# Mutating a nanobody against a Sulfurovum thioesterase-like protein

The nanobody covered a surface where the end of a helix and its following loop met several strands, a lysine-bearing turn and a second helix. This surface belonged to a fluoroacetyl-CoA-specific thioesterase-like domain-containing protein from Sulfurovum sp. All structures and binding outcomes here were computed, and none was tested by experiment.

Target sequence: MKCKKYNEIFKVQLDDCISDIDSTLPDVLGTYTIVKWMEIVSAKLINQELDNQRYISVGKEVNIEHLAMVKLGEELVFISEILEQNKKEVHFSIRAMFGEKEIARASHVRSIVPLKIVERMMR

Starting nanobody: QVQLVESGGGSVQAGGSLRLSCAASGTTIDFDWHGWFRQAPGKEREGVAALEVLEDTTYYADSVKGRFTVSLDNAKNTVYLQMNSLKPEDTALYYCAARSPWRGGSSGGGSDFYWGQGTQVTVSA

Co-folded model of the target and the binder:
């Protein structure tokens, strides 16, 4: 196992802003989009190690602190790190950065789920 | 470095029982599948029993159903094969195997399977 960290850059688009939910609100990045991007980078990180022929990961828990507002057009670096890993779940520490400014931080848990179980559920 | 080590083999008369154990030595690896295989001299290796940990599902070869039971002790990270009502045709070298849900980077991107060296079971008529 080599990679315990992963990062990715996201640029704030109009549909990532709270104005997409309510047009009377400003074009600032929504907490829900931050959570979405945190899940994306965490899933990409775990997929480097997980046997995806047999398993997927699904979000179980997110505890986020949204520390600063970010506006349309700004670019953020999301950094996900695996803290703990076993056959049932993976625990992450995630940060979102605008330059040196911490925009958000979170703990996140993803469950490891057999594809057989998912396929049964989707019938 | 992980090695699977079988124990509990030996000689027994037909109708007897044995319990095989399989434990990982060295660093603990998190396994999602365990299996028992056997090979008699001059024959191909065959699957005997298996356990899918996350699915909580067991499988048995038809020749051993009702006689053999596979189980896992999570606290000891040890898998067992309880063999009851043994027959001479159960005589074989028994291997345990285990699988990790995680791809091993050092194994060239493919191998997530581990094998033991085997333990001999001999059943006398």

Numbering ran sequentially along each chain, without an antibody scheme. In the binder's CDR3, W102 lay among target I46, L50, V90 and I112, while P101 and R103 hydrogen-bonded to the target backbone. CDR1 met target Y55, N86 and K87, and CDR2 extended to target P114 and K116. Each mutant was made from the best design so far, called the template.

## F31Q and E55H

With F31Q and E55H in the binder, predicted affinity fell sharply. F31 had only grazed target K87, and E55 had rested against target P114. The mutant could not be placed reliably on the target, and neither mutation could be singled out.

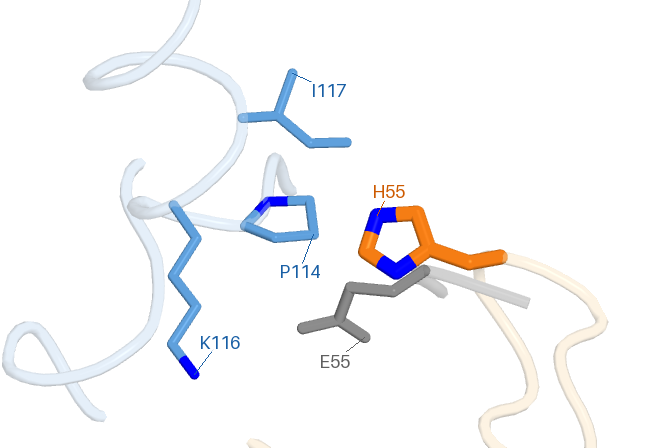
E55H near target P114, K116 and I117, with the old side chain gray, the new one orange and target residues blue. Here and below, any dashes link polar atoms that lie close in one sampled model; some don't hold up in repeat predictions, and the text doesn't count them.

## L54F and R103H

The L54F/R103H mutant was predicted to engage the target less strongly than the template. L54 had touched target Y55, K87 and P114, while the R103 side chain had bonded to the backbone of target N47, Q48 and L50. No dependable complex emerged, but histidine plausibly lacked arginine's reach.

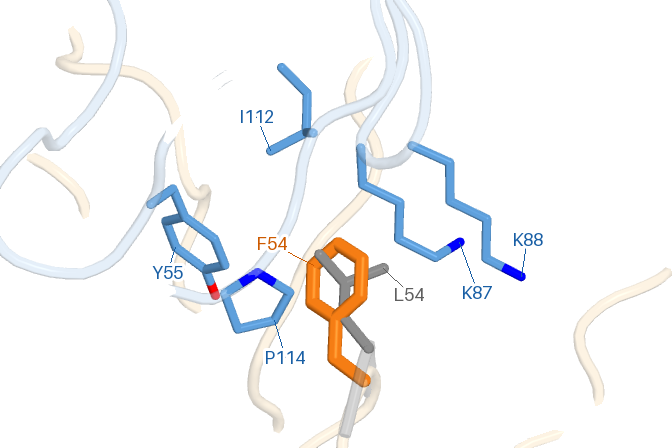
L54F among target Y55, K87 and P114.

## D30L and D112T

D30L with D112T was expected to bind far more loosely than the template. D30 had held target K87 through a salt bridge and a hydrogen bond to its backbone, whereas D112 had no regular partner. A leucine side chain could make neither bond, a possible explanation, although the mutant's placement was uncertain.

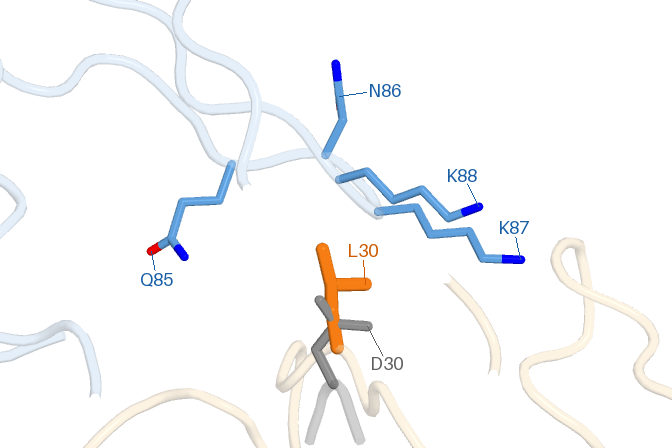
D30L beside target N86 and K87.

## E55D and R103F

The E55D/R103F form performed worse than the template in the prediction. Aspartate shortened the side chain lying against target P114, and phenylalanine removed the hydrogen-bond donors facing the target's helix end. Either loss could have mattered, and the new contacts remained unresolved.

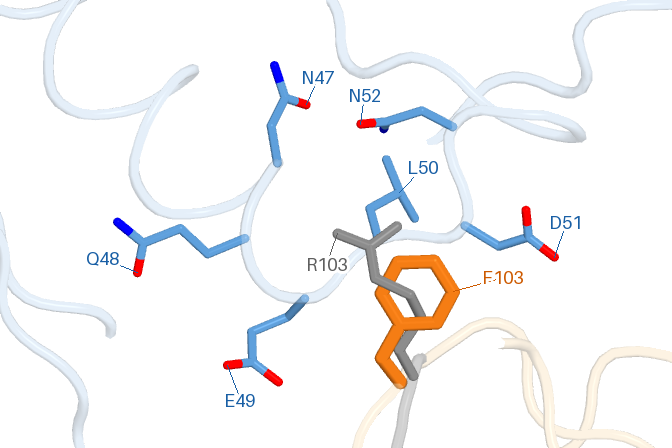
R103F beside target N47, Q48, E49 and L50.

## T57V and W102F

T57V with W102F seemed to hurt modelled binding. Binder position 57 made no lasting contact in either form. F102 kept most of tryptophan's neighbours but lost target V90, suggesting that the smaller ring filled the site less well. Binder R103 also stopped packing against target E49, while binder N74 gained a hydrogen bond to target K87.

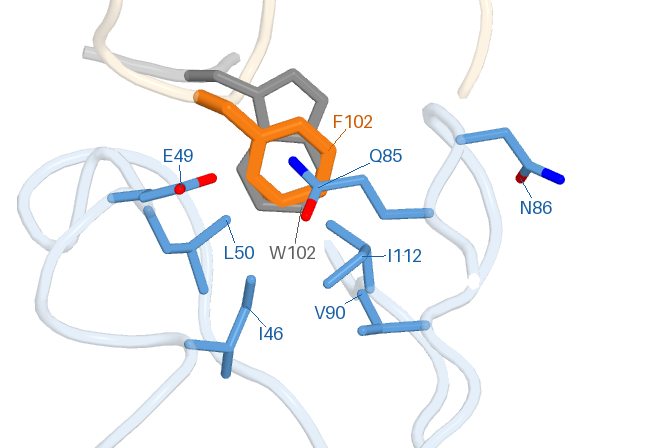
W102F among target I46, L50, V90 and I112.

## D32I and R103L

When D32I and R103L were introduced, computed affinity fell. I32 touched target Y55 and K87 but lost the hydrogen bond to Y55. L103 kept the main-chain bond to target E49 while giving up arginine's side-chain bonds. The salt bridges to target K87 and K116 also disappeared, and extra CDR2 packing apparently did not compensate.

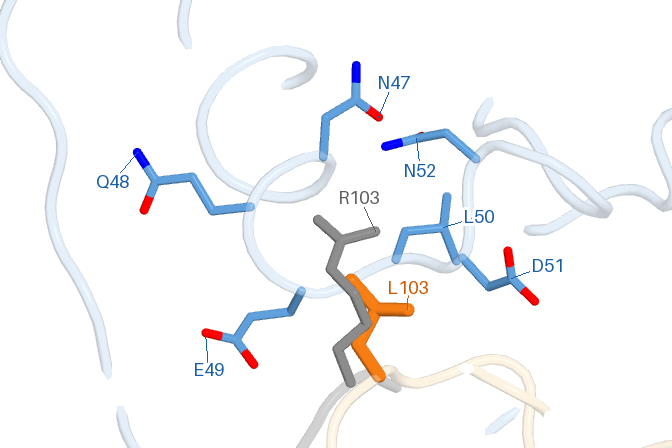
R103L near target E49, L50 and D51.

## D30Y and D32S

The D30Y/D32S mutant was predicted to bind about as strongly as the template, which was retained. Y30 lay against target K87 without aspartate's polar bonds, and S32 preserved the hydrogen bond to target Y55. Binder E52 exchanged its salt bridge with target K116 for a hydrogen bond to Y55, so gains may have offset losses.

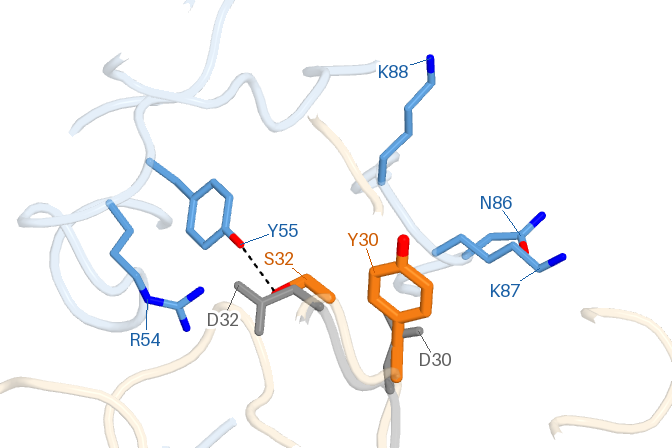
D30Y and D32S near target Y55 and K87.

## D32Y and E52D

Much looser binding was predicted for D32Y with E52D. D32 had bonded to target Y55, and E52 had paired with target K116. Tyrosine may have crowded the first site, or aspartate fallen short of the second, but no reliable structure distinguished these possibilities.

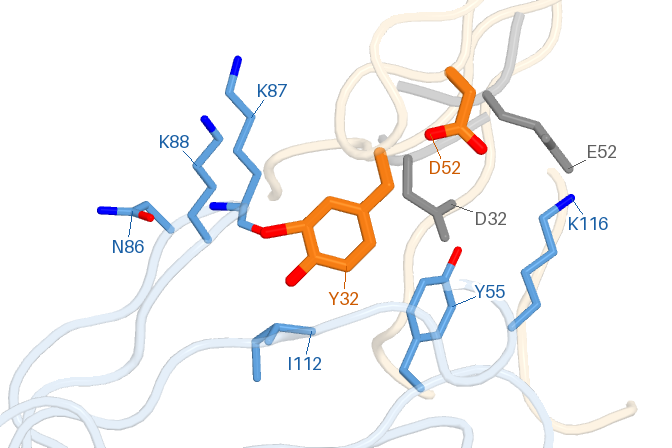
D32Y and E52D near target Y55, K87 and K116.

## R99D

The R99D form fared far worse than the template in the calculation. Binder R99 had packed against target R54 despite their shared positive charge. Reversing the charge might have seemed favorable, yet it left no convincing bound arrangement. Arginine's long side chain may have mattered more, through packing or support of CDR3.

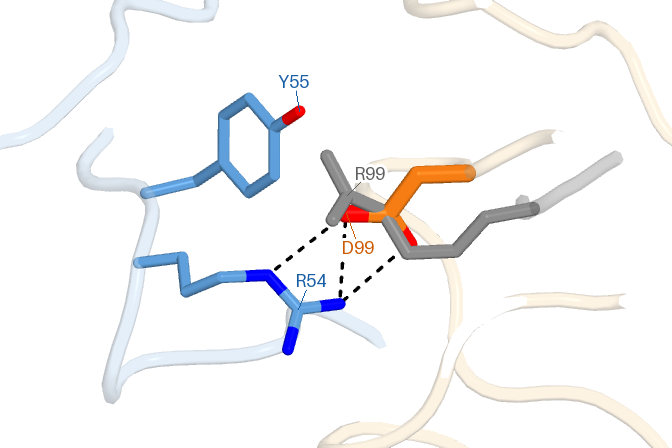
R99D beside target R54 and Y55.

## W102Y

W102Y appeared to help predicted binding, and this mutant became the template. Tyrosine kept contact with target I46, E49, L50, Q85 and N86, lost V90 and I112 in this model, and added a hydrogen bond to the N86 backbone. Its hydroxyl probably repaid the cost of a smaller ring, as phenylalanine could not, although W102F had been paired with another mutation. Binder L54 meanwhile traded target Y55 for K88.

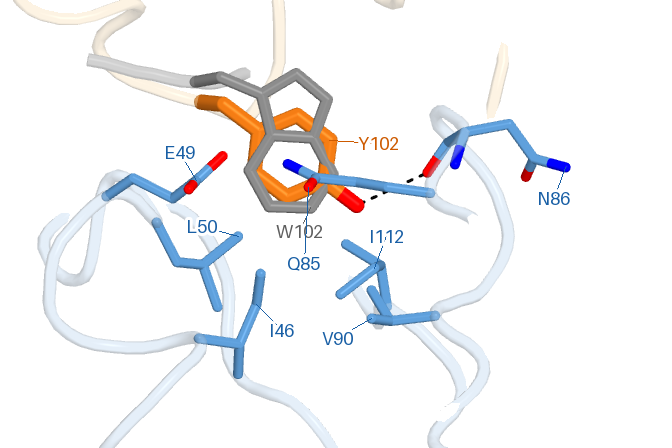
W102Y among target I46, L50 and N86.

## L54T and R103H

Putting L54T and R103H into the new template lowered predicted affinity. L54 had packed against target K88 and P114, whereas T54 only brushed Y55 and P114. H103 retained the main-chain bond to target E49 but lost the bonds to N47, Q48 and L50. New interactions with target R54, including a salt bridge from binder D32, seemed insufficient to replace them.

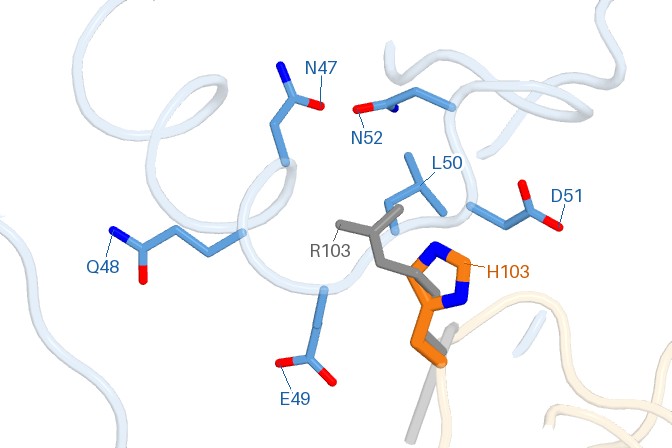
R103H near target N47, Q48, E49 and L50.

## Y59W and R99W

The Y59W/R99W mutant was computed to engage the target far less strongly than the template. Y59 had made only glancing contact with target K116, while R99 had lain against target R54. The bulky rings may have been hard to accommodate, though the model settled on no clear placement.

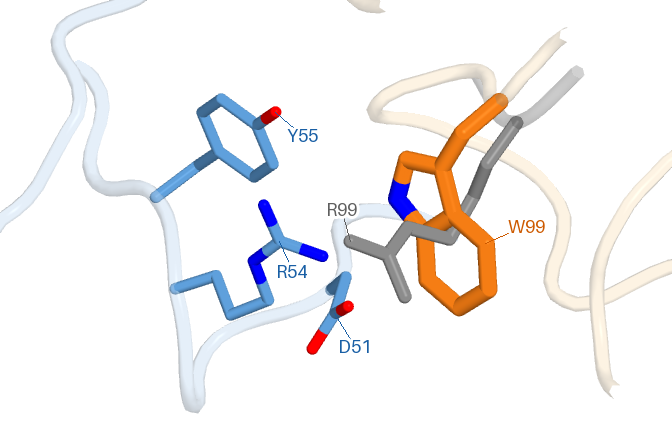
R99W near target D51, R54 and Y55.

## L54V

L54V was expected to loosen binding greatly. Leucine had reached target K88 and P114, and the mutant gave no trustworthy complex. Because valine is also hydrophobic but is shorter and branches nearer the backbone, reach and shape probably mattered here.

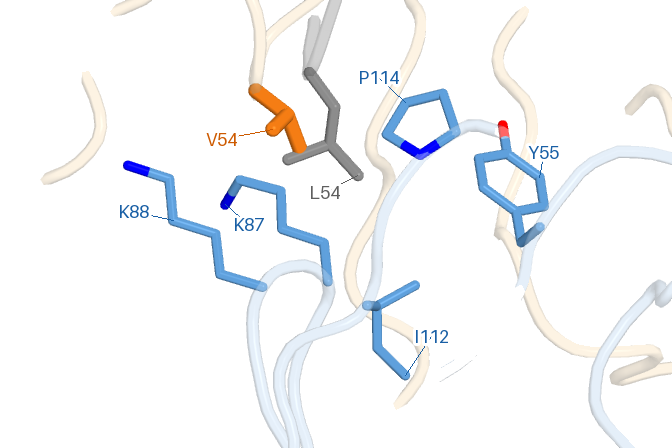
L54V near target K88 and P114.

## F31L and L54V

In the prediction, the F31L/L54V form performed far worse than the template. F31 had scarcely met target K87, and valine again replaced the leucine facing target K88 and P114. The binding mode remained uncertain, and F31L offered no evident rescue of L54V.

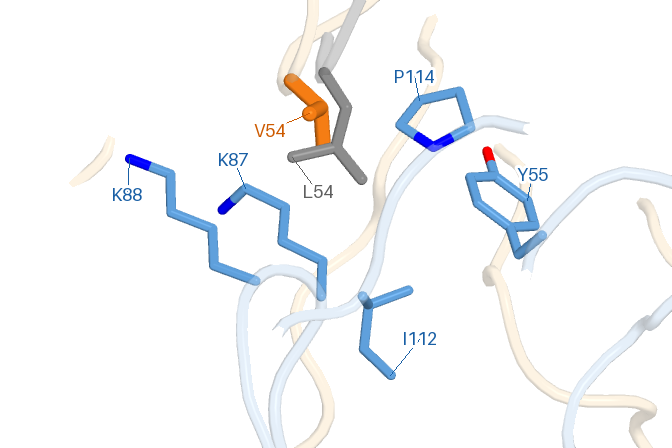
L54V among target Y55, K87, K88 and P114.

## D30E and V53T

D30E with V53T seemed to hurt computed binding severely. Both original residues had contacted target K87. Glutamate kept the charge but lengthened the side chain, while threonine made a nonpolar contact more polar. Without a credible complex, the cause stayed open.

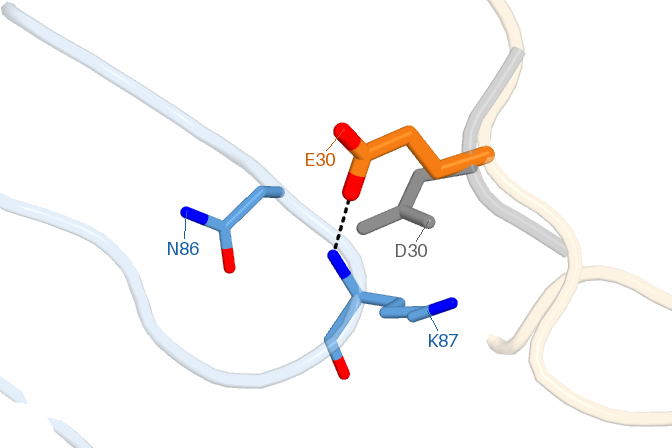
D30E beside target N86 and K87.

## S111G and D112N

With S111G and D112N, predicted affinity rose, and both were carried forward. Neither original residue had consistently touched the target. G111 still did not, but N112 packed against target D51 and hydrogen-bonded to it, while binder R103 lost its bond to target N47. A neutral amide plausibly suited the acidic partner better than aspartate, although glycine may also have helped the loop bend.

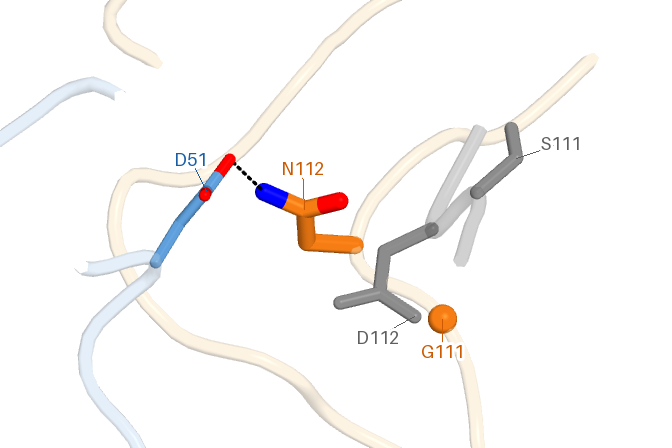
D112N and S111G with target D51.

## W33F and G104S

The W33F/G104S mutant was predicted to engage the target more strongly than the template, and replaced it. Neither position made persistent target contact before or after. Binder L54 regained packing against target Y55 and K87, hinting at an indirect effect, but the contacts did not reveal which mutation was responsible.

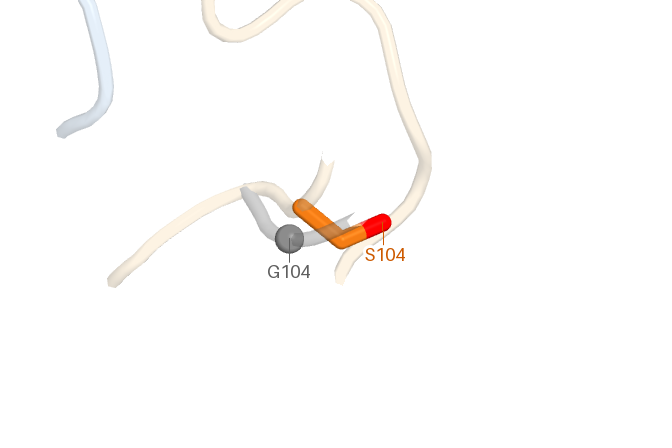
G104S, with no target residue close enough to be drawn.

## The final design

The best design carried W33F, W102Y, G104S, S111G and D112N. Its predicted binding was far better than that of the starting nanobody, with moderate confidence in the modelled interface.

Final nanobody: QVQLVESGGGSVQAGGSLRLSCAASGTTIDFDFHGWFRQAPGKEREGVAALEVLEDTTYYADSVKGRFTVSLDNAKNTVYLQMNSLKPEDTALYYCAARSPYRSGSSGGGGNFYWGQGTQVTVSA

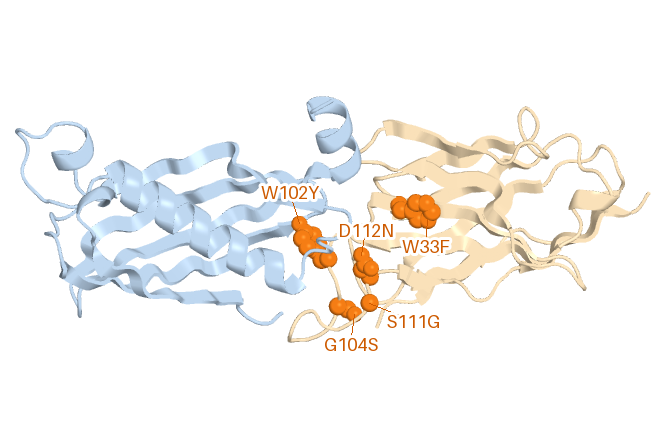
The final complex, with the target pale blue, the binder pale orange and the mutated side chains as orange spheres.

## What the target wanted from a binder

The predictions favored tyrosine at binder position 102, its ring against target I46 and L50 and its hydroxyl bonded to the N86 backbone. They also favored leucine at binder position 54, reaching target P114, and arginine at 99, despite the neighbouring target R54. Single mutations supported each of these choices.

Paired mutations gave less direct support for binder R103 donating hydrogen bonds at the target's helix end, a neutral amide at 112 facing target D51, and a small hydrogen-bonding residue at 32 beside target Y55. Binder D30 and E52 paired with target K87 and K116, although one mutant held level without those salt bridges. Binder F33 and S104 were favored together, without steady contacts of their own.

The predictions argued against shortening binder L54, reversing the charge of R99, or trading hydrogen-bonding side chains for purely hydrophobic ones.